The target was an OmpA-like domain-containing protein from an unclassified Halomonas, possibly a single domain of it. Its site combined helices, strands and loops, with both hydrophobic and charged side chains.

Target sequence: MLGAFEGDVSVEGHTDSIPIATARFPSNWELSSARAIAVLRYLAELGIDIERLRAVGYAETRPLESNDSAEGRAMNRRVELLLKQELGAR

Starting antibody Fv: VH: DVQLKQSGPGLVQPSQSLSITCTVSGFPLSSNIVHWVRQSPGKGLEWLGVIISERFIAYNAAFISRLTISKDNSKSQVFFKMNSLQANDTGIYYCGRDEFGLEIDYWGQGTSVTVSS VL: DIQMTQTTSSLSASLGDRVTISCRASQDISDFLNWYQQKPDGTVKLLIYYADDLESGVPSRFSGSGSGTDYSLTISNLEQEDIATYFCQQSLRLRLTFGGGTKLEIK

Backbone model:
């Protein structure tokens, strides 16, 4: 059960610094956005109102760790869920 | 180097509980999604559930009354507990990582479970 | 739920052959289709995602094709290590659903 959470959820995707260029993902921008959208769709299927959801792709621009090591890059490949207080009218 | 290593019993008596621990390495569990899937002789591969975060967990409706998935990010462990096992729950149980959404890119080695009749 | 069907449950072929394994979805899945390989010892790995994109480390003799509701996995130049059961899985909707599998044997 999701509990009684009523606020908005920001789904934020990140990559490491290794360039990607595939037909599906021309850059880390598309990759990070697609990962965020995938998680957003999970939340919608769990019953979170779609008006409370947003997805954001950061590509490699927000590293948690150094991209110089395999370990750091693994930490940077992530999706974060930010649980925000309910948004009013903009 | 991504790995998912599973533990848990191979033989379970009817009506007992199954507990499997999936210990992950090579990625941060706190920011990654883990699925559970089983394979049984009559039904093939069957999705059981997914843990997206400690707060957001989805279950196959057929299992929701007896299945609990949870995790401990500090130990890099995902926990699977299913109650009230019967003979038709016999099969191989897998955990798997989902990096790109709705796909399992790395699988655990599987836990073979036999429910004695 | 999206039903995935692999009508061929087993298939025999010779080393060096080209084999094609089919998978059909009950509705249009817009290339959201993955292929998995399960070895006889039970180990499973992802081969292909998004219908035709090869996972890193997978030999180039594997390829995917198809669109809409009809998809295929092709193995060219079959090798002994390709003895396995192959599963398709739709990746469009959360309740992940799998085909029944196609067991590949070498003559």
């Amino acid at each position: 059960m999701l509990g009684a959470f009523e606020g908005d959820v920001s789904v934020e995707g990140h990559t490491d610094s290794i360039p990607i260029a595939t037909a599906r993902f021309p850059s880390n921008w598309e990759l990070s956005s697609a990962r965020a959208i995938a998680v957003l769709r999970y939340l919608a299927e769990l019953g979170i109102d779609i008006e409370r959801l947003r997805a954001v792709g950061y590509a490699e621009t927000r590293p948690l760790e150094s991209n110089d090591s395999a370990e750091g890059r693994a930490m940077n490949r992530r999706v974060e869920l930010l649980l925000k207080q309910e948004l009013g009218a903009r | 180097d991504v790995q998912l290593k599973q533990s848990g019993p191979g033989l379970v008596q009817p009506s007992q509980s199954l507990s499997i621990t999936c210990t992950v390495s090579g990625f941060p569990l706190s920011s990654n999604i883990v699925h559970w899937v089983r394979q049984s002789p009559g039904k093939g591969l069957e999705w059981l559930g997914v843990i997206i975060s400690e707060r957001f967990i989805a279950y196959n409706a057929a299992f929701i009354s007896r299945l609990t998935i949870s995790k401990d990010n500090s130990k890099s462990q995902v926990f699977f507990k299913m109650n009230s096992l019967q003979a038709n729950d016999t099969g191989i149980y897998y955990c798997g990582r989902d990096e790109f959404g709705l796909e399992i890119d790395y699988w655990g080695q599987g836990t073979s479970v036999t429910v004695s009749s | 739920d999206i039903q995935m069907t692999q009508t061929t449950s087993s298939l025999s072929a010779s080393l060096g052959d080209r084999v094609t394994i089919s998978c059909r979805a009950s509705q249009d899945i817009s290339d959201f289709l993955n292929w998995y390989q399960q070895k006889p010892d039970g180990t499973v790995k992802l081969l292909i995602y998004y219908a035709d994109d090869l996972e890193s480390g997978v030999p180039s003799r594997f390829s995917g094709s198809g669109s809409g509701t009809d998809y295929s996995l092709t193995i060219s130049n079959l090798e002994q290590e390709d003895i396995a059961t192959y599963f398709c899985q739709q990746s469009l909707r959360l309740r992940l659903t799998f085909g029944g599998g196609t067991k590949l044997e070498i003559k």

Residues are numbered sequentially along each chain, not by an antibody convention. All structures and binding effects here came from computation rather than measurement.

## Trial 1: Both CDR3 loops

The starting design was the first template, receiving heavy-chain F100G + light-chain L94V. The phenylalanine had rested against target L31 and R35, the leucine against target Y42 and E45. The variant was predicted to bind more tightly and became the template.

The pose shifted. Glycine made little contact, while the valine added target L46 and backbone hydrogen bonds with target Y42 and E45. Smaller side chains may have let the antibody settle differently, though neither replacement was tested alone.

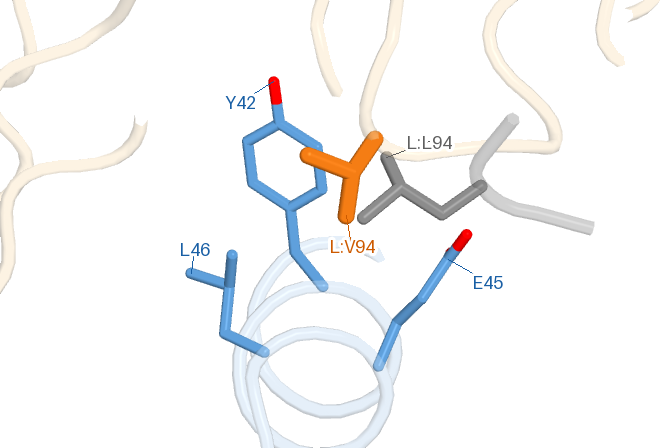
Light-chain L94V beside target Y42, E45 and L46, with the old side chain gray, the new orange and target residues blue. In every panel, a dashed line is a polar contact in that particular model; only those that persist from model to model count as bonds in the text.

## Trial 2: Three larger side chains

Heavy-chain F56Y + G100F came with light-chain V94L, the last two undoing trial 1. Heavy-chain F56 had occupied a hydrophobic patch formed by target V9, L43, I48, L81 and L83. With these replacements, predicted affinity fell.

Tyrosine kept only target I48 and L83, suggesting that its hydroxyl suited the patch poorly. The reversions may also have contributed, since light-chain position 94 lost its backbone hydrogen bonds.

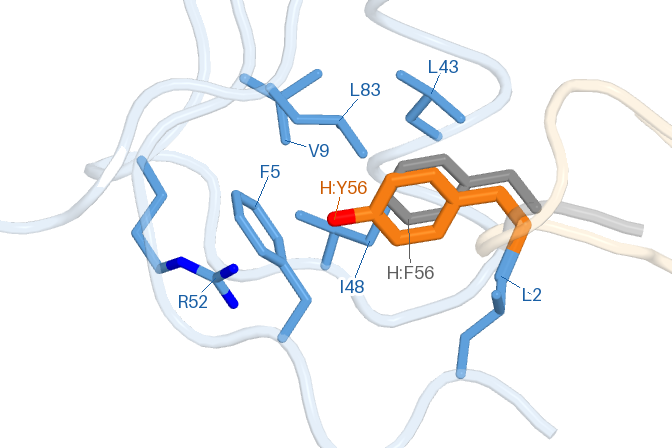
Heavy-chain F56Y among target V9, L43, I48 and L83.

## Trial 3: Heavy-chain positions 32 and 99

Heavy-chain N32Y + E99D replaced an asparagine that grazed target R77 and R78 and a glutamate salt-bridged to target R35 and R77. The prediction classed the pair as affinity-reducing.

Tyrosine contacted target R78 and hydrogen-bonded to the target M75 backbone, but the shorter aspartate bridged only to R35. Heavy-chain F56 also lost much of its patch. These losses probably outweighed the gains.

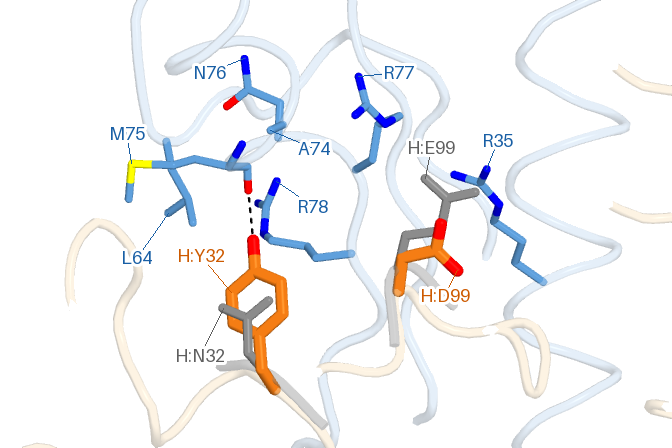
Heavy-chain N32Y + E99D near target R35, M75, R77 and R78.

## Trial 4: Two glycines

In heavy-chain G26A + G101K, the first glycine had brushed target E71 and M75, the second target R35, A38 and V39. Against the template, this was predicted to make a far poorer binder.

No reliable bound arrangement emerged, so contacts could not explain the result. Either glycine may have allowed a necessary loop shape or close approach.

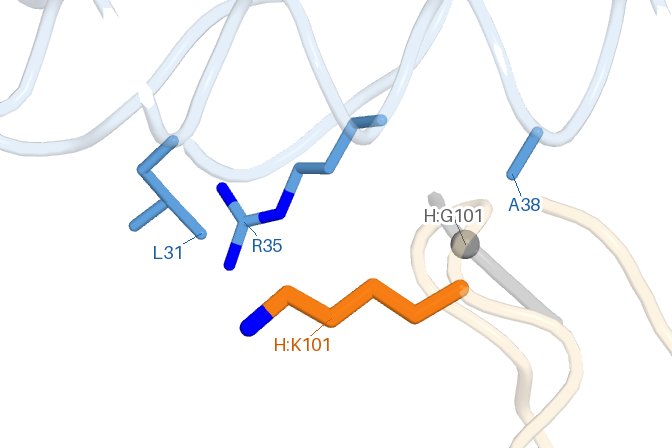
Heavy-chain G101K with target L31, R35 and A38.

## Trial 5: The CDR3 loops again

Heavy-chain G100F + light-chain R93T + V94L reversed trial 1 and removed an arginine that touched target E45 but lay near the like-charged target R41. The variant was modelled to bind about as tightly as the template, which was kept.

Phenylalanine met target L31 and R35, leucine held target Y42, E45 and L46, and threonine scarcely reached E45. Relief of charge repulsion may have offset the reversions.

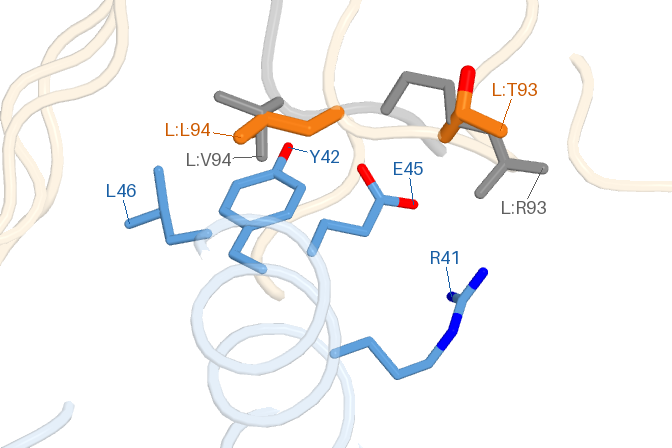
Light-chain R93T + V94L beside target R41, Y42, E45 and L46.

## Trial 6: Aromatics to acids

Heavy-chain F56D + light-chain F32E replaced the ring in the hydrophobic patch and another that skimmed target R41. Computed affinity dropped.

The glutamate formed a salt bridge with target R41, while the aspartate left the patch for target L2, hydrogen-bonding to its backbone. The new polar contacts apparently could not repay the lost hydrophobic burial.

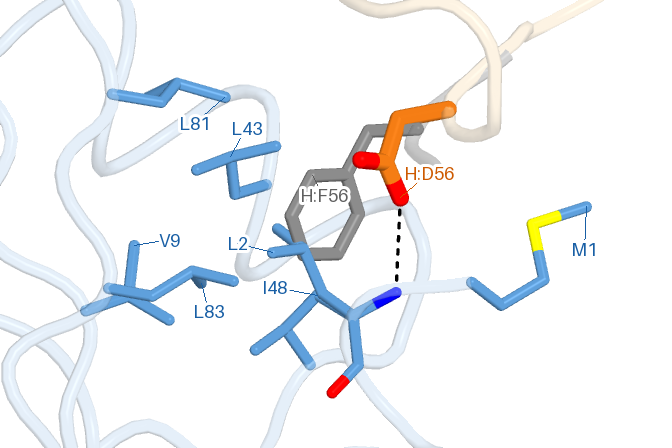
Heavy-chain F56D with target L2, V9, L43, I48, L81 and L83.

## Trial 7: A serine and two tryptophans

Heavy-chain F27S + Y106W changed residues touching target M75 and A74, respectively. Alongside them, light-chain D53W replaced an aspartate that contacted target F25 and salt-bridged to target R24. The combination was predicted to be affinity-reducing.

Both heavy-chain positions kept their partners, but the light-chain tryptophan moved to target I20 and T22. Losing the salt bridge, along with some light-chain V94 contacts, was a plausible cause.

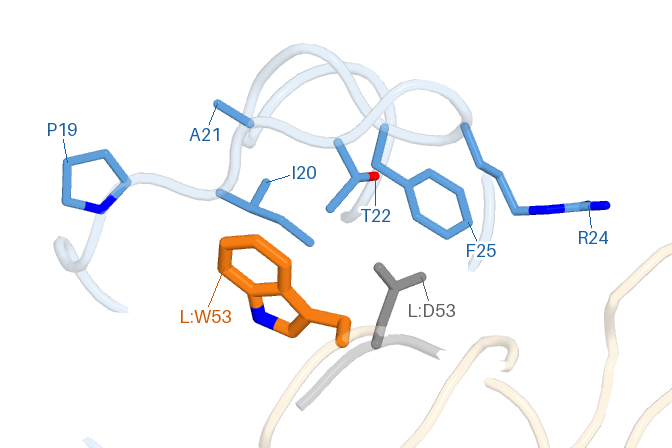
Light-chain D53W near target I20, T22, R24 and F25.

## Trial 8: Loops and framework

Next came heavy-chain F27L + I52R + light-chain Y49H. On the target, the phenylalanine had touched M75, the isoleucine Y42 and L81, and the framework tyrosine L31. These replacements were expected to leave a poorer binder than the template.

Leucine kept target M75 and added A74, while histidine made only glancing contact. Arginine hydrogen-bonded to the target V79 backbone but lost Y42, and its charge may have been costly in such nonpolar surroundings.

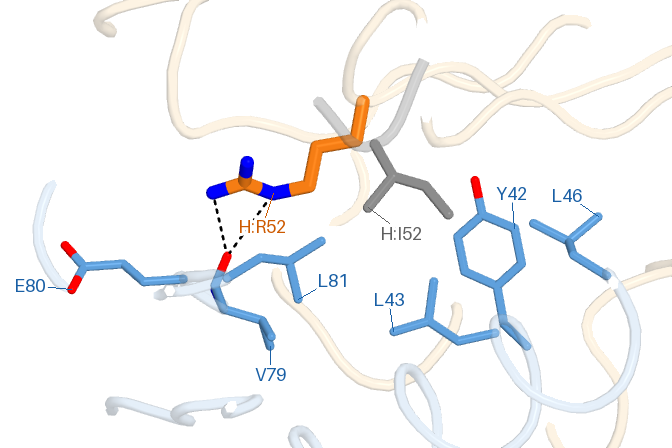
Heavy-chain I52R among target Y42, L43, V79 and L81.

## Trial 9: Two acidic positions

Heavy-chain E99R + light-chain D53P removed the glutamate paired with target R35 and R77 and the aspartate paired with target R24. The variant was predicted to bind much like the template, which stayed in place.

The new arginine lay against target R35 and R77 despite their like charge, and proline touched target I20. The contacts did not explain this tolerance, which cautioned against blaming salt bridges alone in trials 3 and 7.

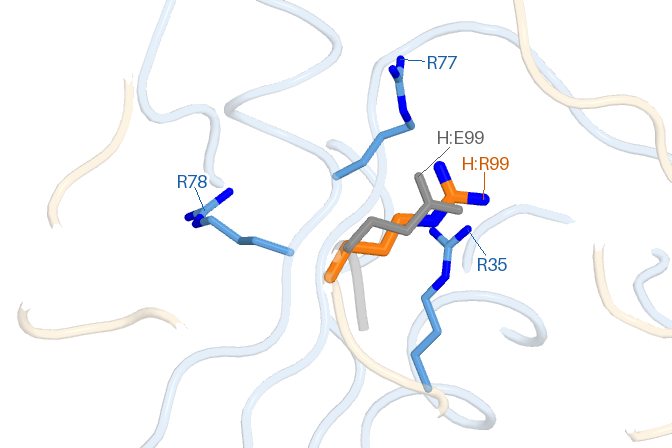
Heavy-chain E99R beside target R35, R77 and R78.

## Trial 10: CDR-H1 with CDR-H3

Heavy-chain N32Y + G100F + E103N followed. The asparagine had lightly touched target R77 and R78, the glycine had grazed target R35 and V79, and the glutamate had salt-bridged to R35. Predicted affinity rose sharply, and this design became the template.

In a shifted pose, tyrosine lay against target R77 and R78 and hydrogen-bonded to the R77 backbone. Phenylalanine contacted target R35, R78 and V79, while the new asparagine had no steady partner. Heavy-chain S31 regained the starting design's backbone-to-backbone hydrogen bond with target V79.

Aromatic rings can pack well along arginine side chains. Yet both aromatic replacements had appeared earlier without a gain, so the benefit probably depended on this combination.

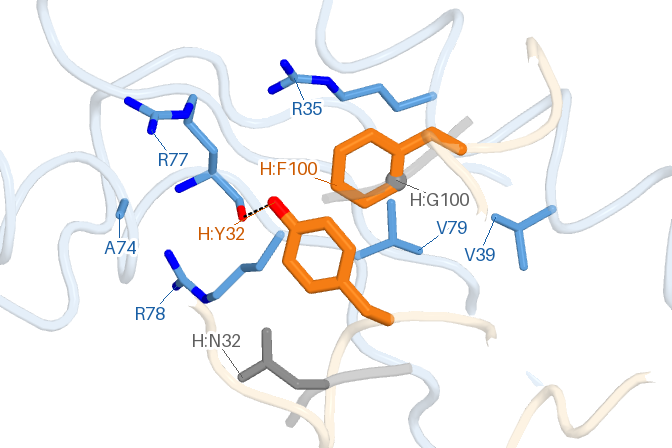
Heavy-chain N32Y + G100F with target R35, R77, R78 and V79.

## Trial 11: A proline and two rings

Heavy-chain P28E + F100Y came with light-chain Y50F. On the target, the proline had contacted M75, the phenylalanine R35, R78 and V79, and the tyrosine R24. The set was computed to be strongly affinity-reducing.

Glutamate still reached target M75, but the new tyrosine kept only R35, and the light-chain ring nearly lost R24. The heavy-chain S31 backbone bond also disappeared. Removing the rigid proline or changing the hydroxyls could have disturbed the fit.

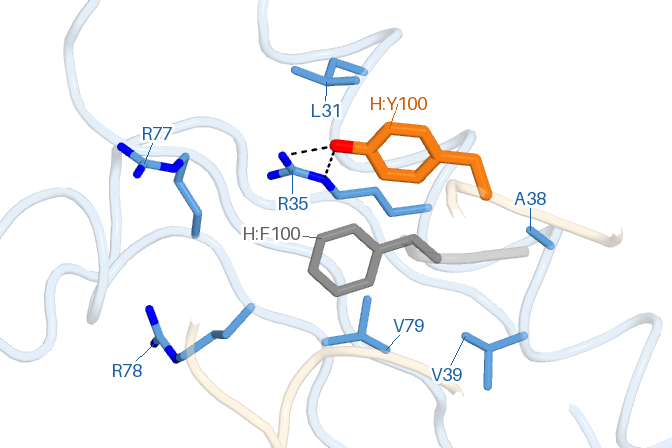
Heavy-chain F100Y near target R35, R78 and V79.

## Trial 12: Heavy-chain positions 52 and 101

Heavy-chain I52V + G101L shortened an isoleucine lying against target Y42 and L43 and enlarged a glycine that skimmed target A38 and Y42. The predicted result was a much poorer binder than the template.

The complex could not be modelled with confidence. As in trial 4, a side chain at heavy-chain position 101 may have crowded the target helix or strained the loop, though neither trial isolated it.

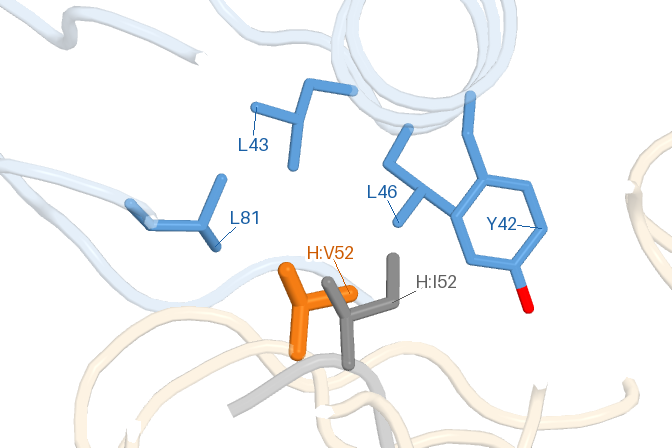
Heavy-chain I52V with target Y42, L43, L46 and L81.

## Trial 13: Neighboring charges

Heavy-chain E54K + R55E reversed two adjacent charges. The glutamate had lacked a stable target contact, and the arginine had touched target L83. This variant was predicted to bind more tightly and was carried forward as the template.

Lysine also found no steady partner. The new glutamate contacted target F5 and L83, while heavy-chain F56 let go of L83. These small changes did not clearly explain the gain.

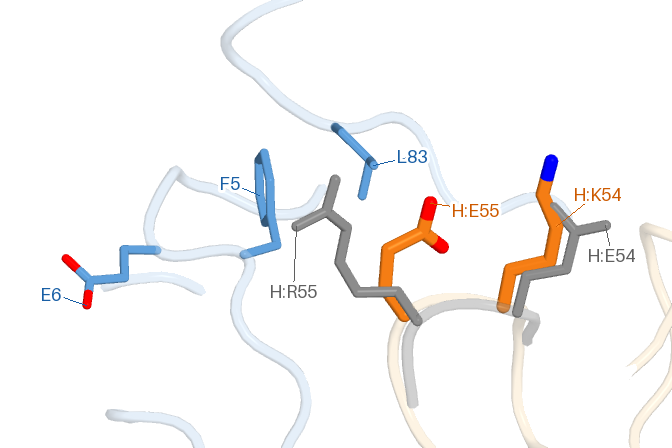
Heavy-chain E54K + R55E beside target F5, E6 and L83.

## Trial 14: Three separate loops

Heavy-chain P28E + F56W was combined with light-chain L92P. The proline had touched target M75 and R78, the phenylalanine had sat in the hydrophobic patch, and the leucine had brushed target R41 and E45. Modelled affinity fell steeply.

Tryptophan extended to target L2, F5 and L83, but glutamate kept only M75 and the new proline merely grazed E45. Heavy-chain S31 lost its backbone bond, and heavy-chain Y32 its arginine packing. Similar losses in trial 11 made heavy-chain P28E a suspect, though an unproven one.

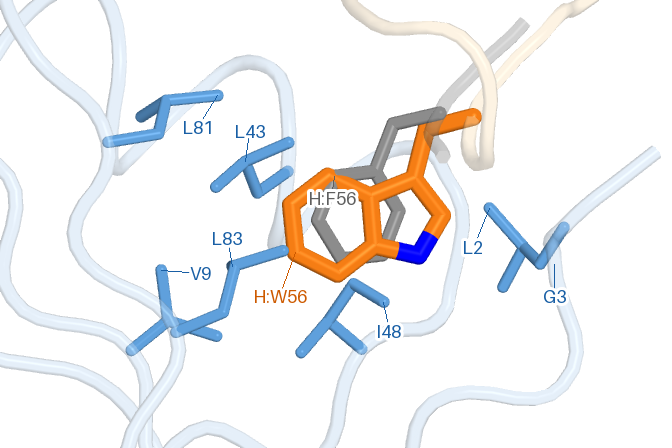
Heavy-chain F56W among target L2, V9, L43, I48, L81 and L83.

## Trial 15: Two reversions

Heavy-chain Y32N + K54E removed the tyrosine lying against target R77 and R78 and the lysine without a steady partner. The prediction classed this pair as strongly affinity-reducing.

Asparagine only grazed target R77, without the backbone hydrogen bond, and glutamate made no lasting contact. Losing the tyrosine was the likelier cause, although a charge effect remained possible.

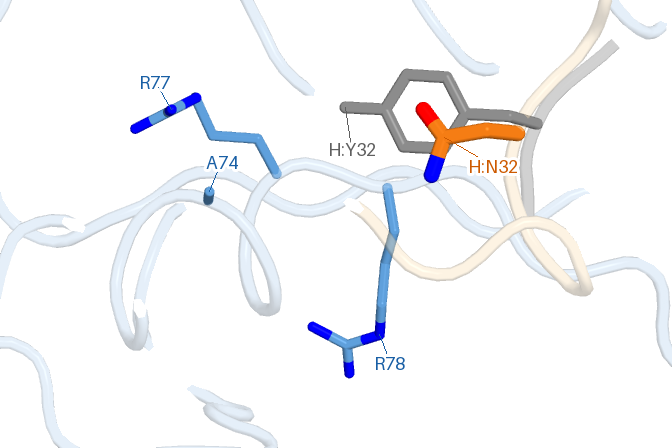
Heavy-chain Y32N near target A74, R77 and R78.

## The resulting design and its interface

The best design came from trial 13 and was predicted to bind far more tightly than the start. It carried heavy-chain N32Y + E54K + R55E + E103N and light-chain L94V, with heavy-chain F100 restored.

Final sequence: VH: DVQLKQSGPGLVQPSQSLSITCTVSGFPLSSYIVHWVRQSPGKGLEWLGVIISKEFIAYNAAFISRLTISKDNSKSQVFFKMNSLQANDTGIYYCGRDEFGLNIDYWGQGTSVTVSS VL: DIQMTQTTSSLSASLGDRVTISCRASQDISDFLNWYQQKPDGTVKLLIYYADDLESGVPSRFSGSGSGTDYSLTISNLEQEDIATYFCQQSLRVRLTFGGGTKLEIK

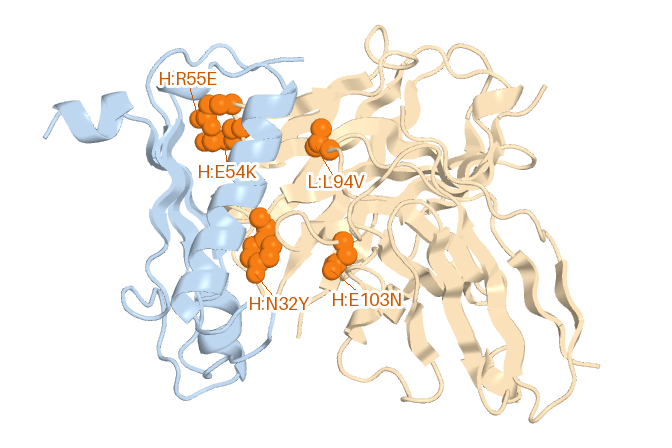
The whole final complex, with the target pale blue, the binder pale orange and side chains differing from the start as orange spheres.

The predictions favored aromatic heavy-chain Y32 and F100 against target R35, R77 and R78, in combination with neutral heavy-chain N103 and backbone pairing between heavy-chain S31 and target V79. The hydrophobic surface around target L43 was best served by nonpolar heavy-chain I52 and F56, with heavy-chain K54 and E55 between them. Target Y42 took a hydrogen bond from heavy-chain D98 and packing from branched heavy-chain I33 and light-chain V94, while acidic light-chain D53 paired with target R24.

The predictions also favored keeping heavy-chain P28 and G101, and avoiding polar or charged side chains at heavy-chain positions 52 and 56. Because replacements always came in groups, these preferences remained inferences. Overall, well-fitted packing and backbone hydrogen bonds were better guides to predicted affinity than salt bridges or sheer side-chain size.